# Side chains at the interface of a minibinder and a MarR-type protein

The target is an HTH marR-type domain-containing protein from Bacillota.

Target sequence: MDQINNVEAIEKYLRKVDSIIKKKGREILKEYNITGPQFNALQYLIKEGDLTIGEISEKLALAYSTITDLVDRMEKNGLVVRVRDDKDRRVVRIKVLDKGFEILQKVLNRRIDYLEKMLSSFTEEEKSSLVKNLEKLYISMEREL

Starting binder sequence: GNEFKKKVRKKGERIFKRQYKEFKKEMAKKFGKDSKEFKKALKDFKEYQARKIEKILERLAEL

Predicted complex (target, then binder):
């Protein structure tokens, strides 16, 4: 009878699952015709409010000119709009429009829908056990950082 | 902190109200207003929307 090393199998499938999830994430962004940086900008704008281009540059760790071009394309596609600051009209801030929020929502939901489909043959017990064991592993790994 | 969650919920509610209105119209055409299938579809859609806003909040909190 072959002896199965569960640690080796866990490493293998964590690596394979991670690779597939990352690939699927990129495919989903393409479905909605947005780039990774555009998606990241939407996330920060929604979480932190109307940011300047300089603030977005810092959050994304991308050059100011790169963010200017990014925002131009996002504005052209109706995801964001430039607005003047209420208190200092020299300051320009980037505001997320309803379409931008909708795309963020659709991308996040599509990722969840993918996993729901992949887990459709799992019982509720199997899903609960998977969550428990993944969380336990995560906590152990987090301690060592 | 909690200010962003309030803003996200407010924006999500407005957008989801629009999405629900459109979905309701489509389901009324498909199954007939007040049918068993129509009522179930609306209930499932509302539950789905509620889960989606919470997932957005979780993702943003991790940033």
């Amino acid at each position: 009878m072959d002896q199965i090393n569960n640690v080796e199998a866990i490493e293998k499938y964590l690596r394979k699952v991670d690779s597939i999830i990352k690939k699927k994430g990129r495919e989903i962004l393409k479905e909605y015709n947005i780039t990774g940086p555009q998606f990241n900008a939407l996330q920060y704008l929604i979480k932190e409010g109307d940011l300047t281009i300089g603030e977005i540059s810092e959050k994304l760790a991308l050059a100011y000119s790169t963010i200017t071009d990014l925002v131009d394309r996002m504005e052209k596609n109706g995801l964001v709009v430039r607005v003047r600051d209420d208190k200092d009209r020299r300051v320009v801030r980037i505001k997320v429009l309803d379409k931008g929020f909708e795309i963020l929502q659709k991308v996040l939901n599509r990722r969840i829908d993918y996993l729901e489909k992949m887990l459709s043959s799992f019982t509720e017990e199997e899903k609960s056990s998977l969550v428990k064991n993944l969380e336990k592993l995560y906590i152990s790994m987090e301690r060592e950082l | 902190g909690n200010e962003f969650k309030k803003k996200v919920r407010k924006k999500g509610e407005r957008i989801f109200k629009r999405q629900y209105k459109e979905f309701k119209k489509e389901m009324a055409k498909k199954f007939g207003k007040d049918s068993k299938e129509f009522k179930k579809a609306l209930k499932d859609f509302k539950e789905y929307q509620a889960r989606k806003i919470e997932k957005i909040l979780e993702r943003l909190a991790e940033l």

All structures and binding outcomes here are computed predictions, and none has been measured in an experiment.

## Along the target helix from D98 to I112

The first candidate carries the binder mutations Y48K+K55L, both in helix 2. In the starting design, Y48 only grazes target N109, and K55 lies against target I112. Predicted affinity is much higher, and this becomes the working design. L55 reaches target L108 as well as I112, while K48 has no stable partner. Leucine plausibly suits these hydrophobic residues better than a charged lysine does, although the effects of the two mutations cannot be separated.

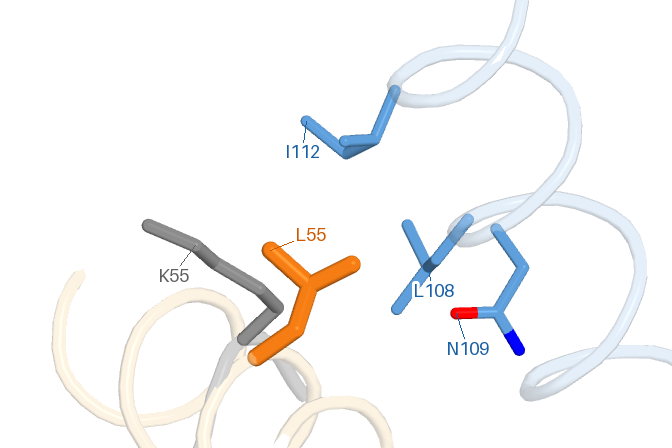
K55L beside target L108, N109 and I112, with the old side chain in gray, the new one in orange and target residues in blue. The close-ups each come from a single predicted structure, whose polar contacts are dashed; some don't hold up in repeat predictions, and the text doesn't count them.

V8Y+R59H changes both binder helices. V8 touches target F101, and R59 rests on target L108, near the like charge of target R111. The result is a predicted loss, so neither mutation is kept. Y8 adds contact with target I46 and H59 hydrogen-bonds to target Q43, but binder L55 and I56 part from target L108 and F101, respectively. The new contacts may come at the expense of existing packing.

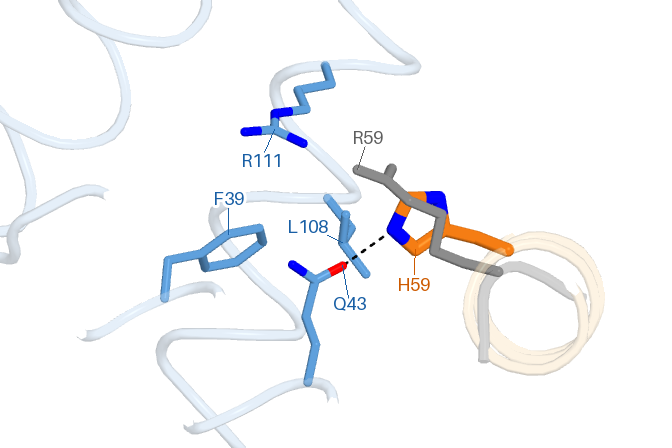
R59H among target F39, Q43, L108 and R111.

K11R+R59V replaces the same arginine, along with binder K11, which leans on target F101 and hydrogen-bonds to the backbone of target V96. Predicted affinity is higher, and both mutations join the working design. R11 keeps the lysine's contacts and adds a hydrogen bond to the target L97 backbone and a salt bridge to target D98. V59 still touches L108. The gain could come from arginine's richer hydrogen bonding, from removing a positive charge near target R111, or from both.

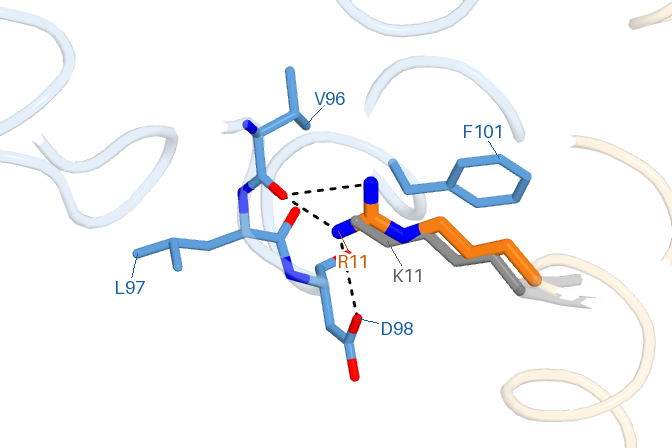
K11R with target V96, L97, D98 and F101.

## Around target F101, Q105 and N109

G12R puts a long side chain in binder helix 1, where glycine just brushes target F101. A large predicted loss follows, and glycine stays. R12 lies against target F101 and Q105, but binder Q19 and Q49 lose their hydrogen bonds to Q105, and binder R11 loses its bond to target L97. Glycine probably lets the helix approach closely, leaving too little room for arginine.

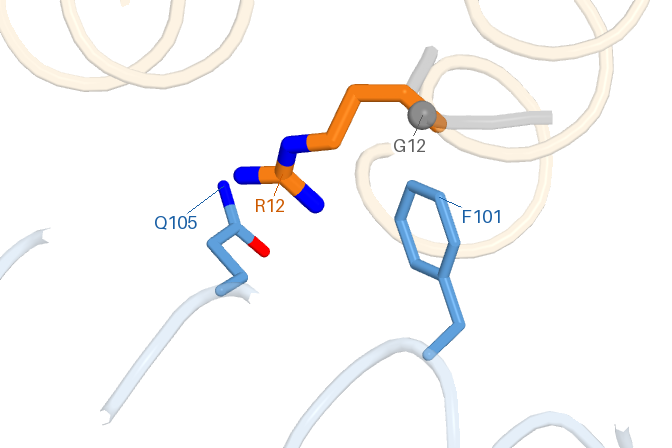
G12R next to target F101 and Q105.

The next candidate is Q19N+I56L. Binder Q19 hydrogen-bonds to target Q105, while I56, in helix 2, sits against target F101, Q105 and L108. Predicted affinity is about the same, and the working design stands. N19 bonds to target E102 instead, and L56 keeps the isoleucine's partners while adding target L104. Binder Q49 loses its bond to Q105. These conservative changes may be individually neutral, or they may offset each other.

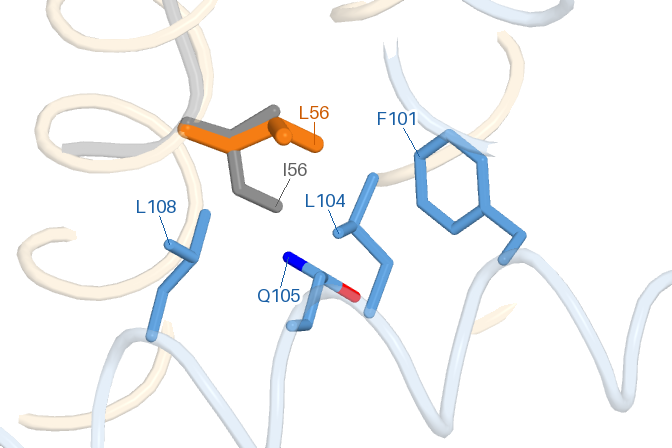
I56L among target F101, L104, Q105 and L108.

R14K+I56N makes that same isoleucine polar and replaces binder R14, which forms a salt bridge from helix 1 to target D98. Predicted affinity is much lower, and the pair is dropped. K14 holds no lasting contact despite its positive charge. N56 hydrogen-bonds to target N109 but leaves F101, and binder Q19 and Q49 lose their bonds to target Q105. An amide in hydrophobic surroundings is a likely cost, as is the missing salt bridge.

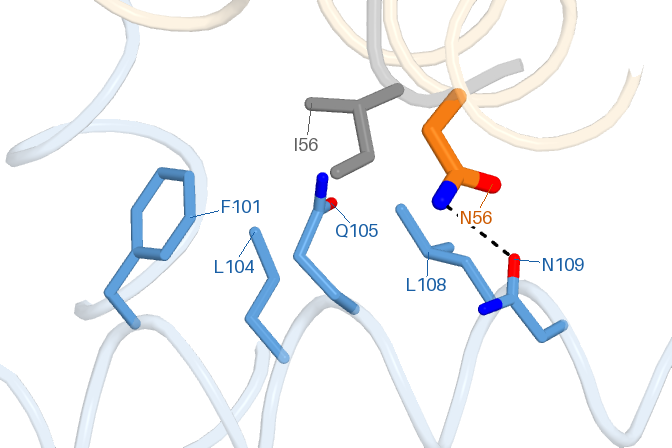
I56N with target F101, L104, Q105, L108 and N109.

K52T shortens a helix 2 side chain that rests against target N109. This mutation alone brings a large predicted gain and enters the working design. T52 touches target Q105 and N109 and hydrogen-bonds to the latter. Across the interface, binder V8, F16 and Q19 gain contacts with target I46, F101 and E102, respectively, though some hydrogen bonds elsewhere disappear. A compact side chain with a hydroxyl group may let both binder helices settle more snugly.

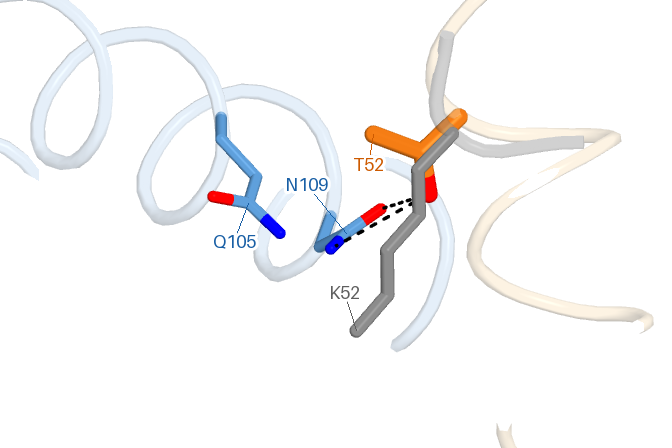
K52T beside target Q105 and N109.

## The binder's ends and target Q43 to K47

K7R alters a helix 1 lysine that has no consistent contact with the target. Predicted affinity is essentially unchanged, so K7 remains. R7 does hydrogen-bond to the backbone of target I46 and K47. Such bonds may do little more than replace those the same groups would make with water.

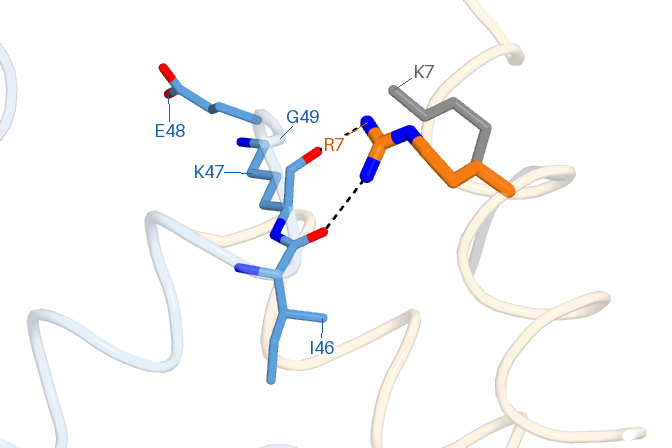
K7R near target I46, K47, E48 and G49.

Near the binder's N-terminus, F4W enlarges an aromatic ring that lies against target K47. There is no clear predicted gain or loss, and F4 is retained. W4 touches the same lysine, while binder F16 loses contact with target F101. The larger ring finds no additional partner, which may be why it adds nothing.

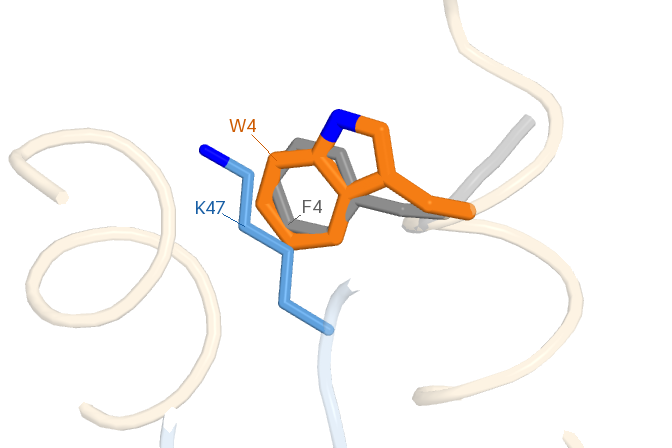
F4W against target K47.

In Q19H+L63W, the original glutamine hydrogen-bonds to target E102 and Q105, and the binder's C-terminal leucine nestles against target Q43, Y44 and K47. The predicted loss is large, and neither mutation is carried forward. H19 touches E102 without those hydrogen bonds, and W63 contacts only K47. Binder V8 and F16 also lose packing contacts. Tryptophan may fit the leucine's site poorly, but the change at position 19 could matter as much.

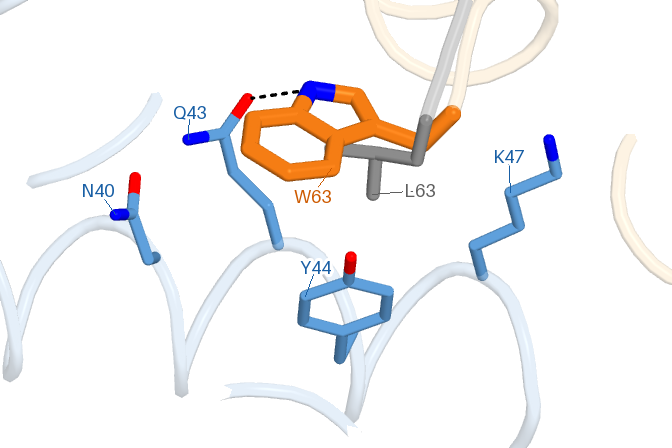
L63W with target N40, Q43, Y44 and K47.

L63M changes only that terminal leucine, with its contacts to target Q43, Y44 and K47. Predicted affinity stays about level, and the working design keeps L63. M63 touches Q43 and Y44 but not K47. A flexible hydrophobic side chain of similar size appears to be an adequate substitute.

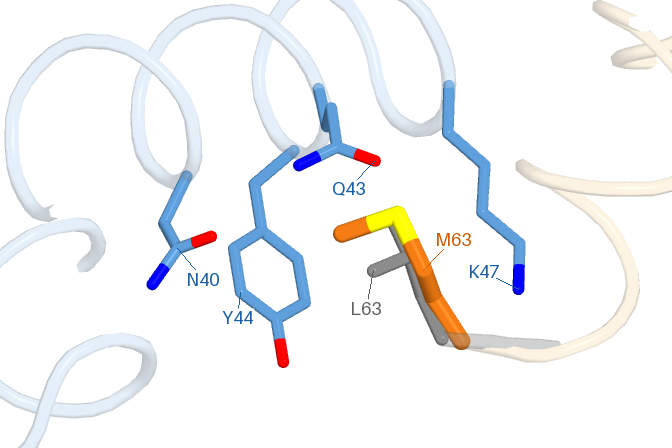
L63M with target N40, Q43, Y44 and K47.

## Target D98 and E102, and the surface facing helix 2

R14D+A61L reverses the charge of the binder arginine paired with target D98 and enlarges a helix 2 alanine that hardly reaches target K47. Predicted affinity is far lower, and the candidate is set aside. The binder shifts on the target: D14 has no stable partner, and L61 makes a backbone hydrogen bond to target Q43. Binder R11 leaves target F101, and binder R18 and Q19 leave target E102. Repulsion between D14 and D98 is a plausible cause, though the added bulk at position 61 may contribute.

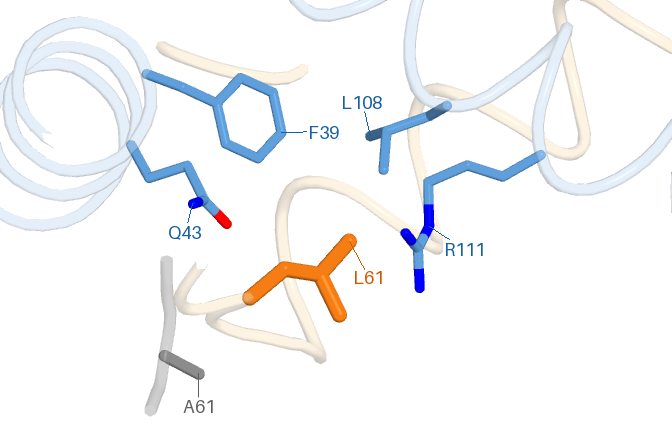
A61L near target F39, Q43, L108 and R111, with the old binder laid onto the new pose.

I15M+F16Y changes neighbors in helix 1. I15 sits against target D98, F101 and E102, and F16 against target F101 and Q105. The pair gives a large predicted loss and is not kept. M15 has the same partners as isoleucine, whereas Y16 hydrogen-bonds to Q105 and leaves F101. Binder R18 and Q19 both lose their links to E102. This stretch seems sensitive to side-chain shape, even when the chemistry changes little.

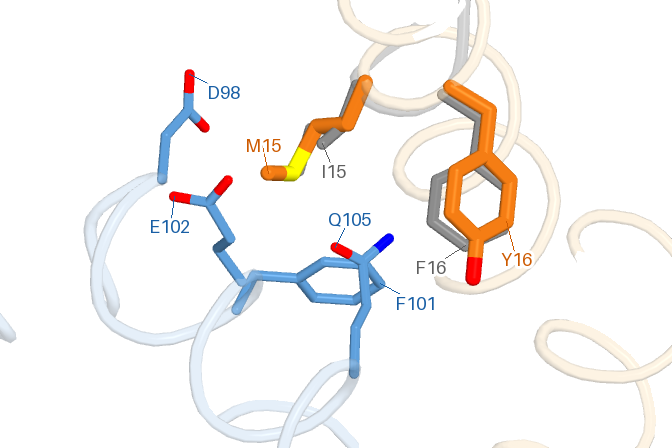
I15M+F16Y facing target D98, F101, E102 and Q105.

L55K+I56V changes neighbors in helix 2, where L55 covers target L108 and I112, and I56 meets target F101, Q105 and L108. Predicted affinity is lower, leaving the working design as it is. K55 keeps the leucine's partners, but the shorter V56 no longer reaches F101, and binder V8 and F16 lose contacts too. Less hydrophobic coverage of the target helix is a reasonable explanation, and either mutation could cause it.

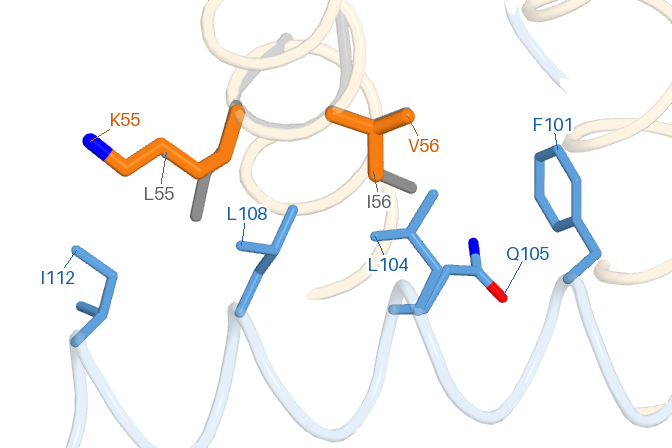
L55K+I56V facing target F101, L104, Q105, L108 and I112.

R18E reverses the charge of a helix 1 arginine that forms salt bridges with target D98 and E102. Predicted affinity hardly moves, and R18 stays. E18 makes no sustained contact, so the contacts alone do not explain the result. Salt bridges exposed to water can contribute little net energy, which may be the case here.

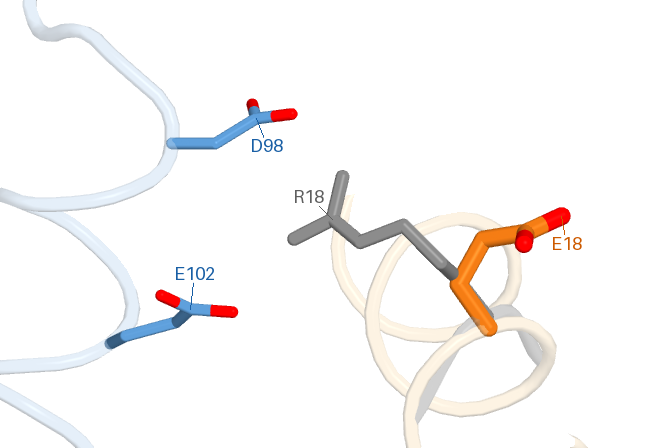
R18E beside target D98 and E102.

I15S+L63E makes two hydrophobic binder residues polar: I15, which contacts target D98, F101 and E102, and L63, which contacts target Q43, Y44 and K47. The outcome is a large predicted loss, and both mutations are discarded. S15 still touches F101 and hydrogen-bonds to target Q105, while E63 merely skims K47. Binder V8, F16 and Q19 lose contacts as well. The new hydrogen bond probably cannot repay the packing lost at the two sites.

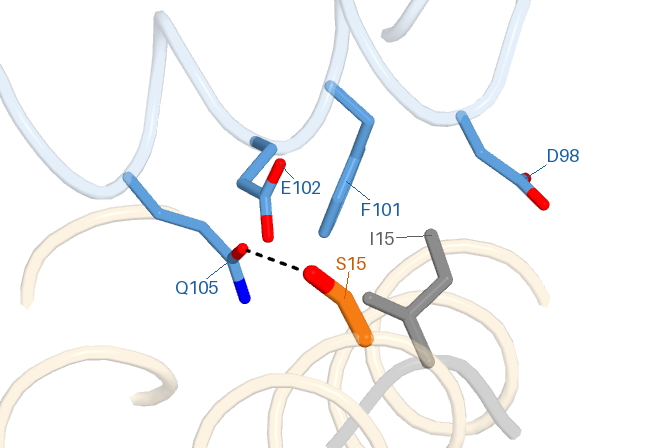
I15S with target D98, F101, E102 and Q105.

V59Y+L63Y places tyrosines where binder V59 touches target L108 and binder L63 touches target Q43, Y44 and K47. Predicted affinity is lower, so valine and leucine remain. Y59 adds contact with Q43, and Y63 hydrogen-bonds to target N40 and Q43 but leaves K47. Farther away, binder F16 parts from target F101, and binder T52 from target Q105. The bulky rings may be accommodated only by loosening the fit elsewhere.

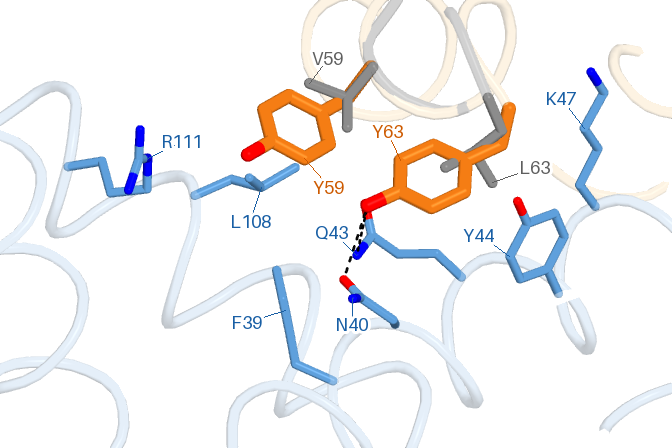
V59Y+L63Y among target N40, Q43, Y44, K47 and L108.

## The whole interface

The best design overall is the working design formed by adding K52T. It carries K11R+Y48K+K52T+K55L+R59V, its predicted affinity is much higher than that of the start, and its interface is modelled with confidence.

Final binder sequence: GNEFKKKVRKRGERIFKRQYKEFKKEMAKKFGKDSKEFKKALKDFKEKQARTIELILEVLAEL

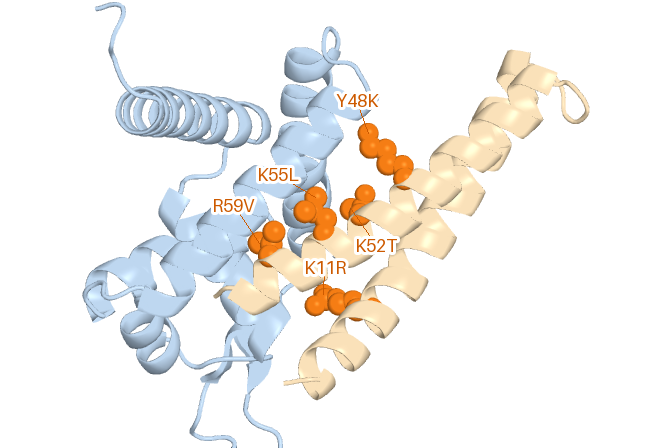
The final complex, with the target in pale blue, the binder in pale orange and side chains that differ from the start as orange spheres.

The predictions favor a binder that covers target F101, L108 and I112 with closely fitting hydrophobic side chains. Binder V8, I15, F16 and I56 surround F101, and L55 and V59 extend the cover over L108, with L55 also reaching I112. Leucine appears tolerable at binder position 56. At position 63, leucine or methionine suits the surface formed by target Q43 and Y44.

The clearest single-mutation evidence favors small residues at two binder positions: glycine at 12, beside target F101, and threonine at 52, hydrogen-bonded to target N109. Paired mutations suggest, less directly, arginines at binder positions 11 and 14 to engage target D98, and a small uncharged residue at 59. In the final model, binder Q19 also bonds to target E102 and Q105, and binder K48 pairs with target D113, but neither position is tested alone. Binder positions 4, 7 and 18 are indifferent to the substitutions tried.

The predictions argue against a bulky residue at binder position 12. Subject to the uncertainty of paired mutations, they also disfavor polar replacements at 15 and 56, acidic residues at 14 and 63, and large aromatic rings at the C-terminal end. Several candidates gain a hydrogen bond and still have lower predicted affinity, so a new contact is best judged by whether the packing around target F101 and the bonds to target E102 and Q105 survive it.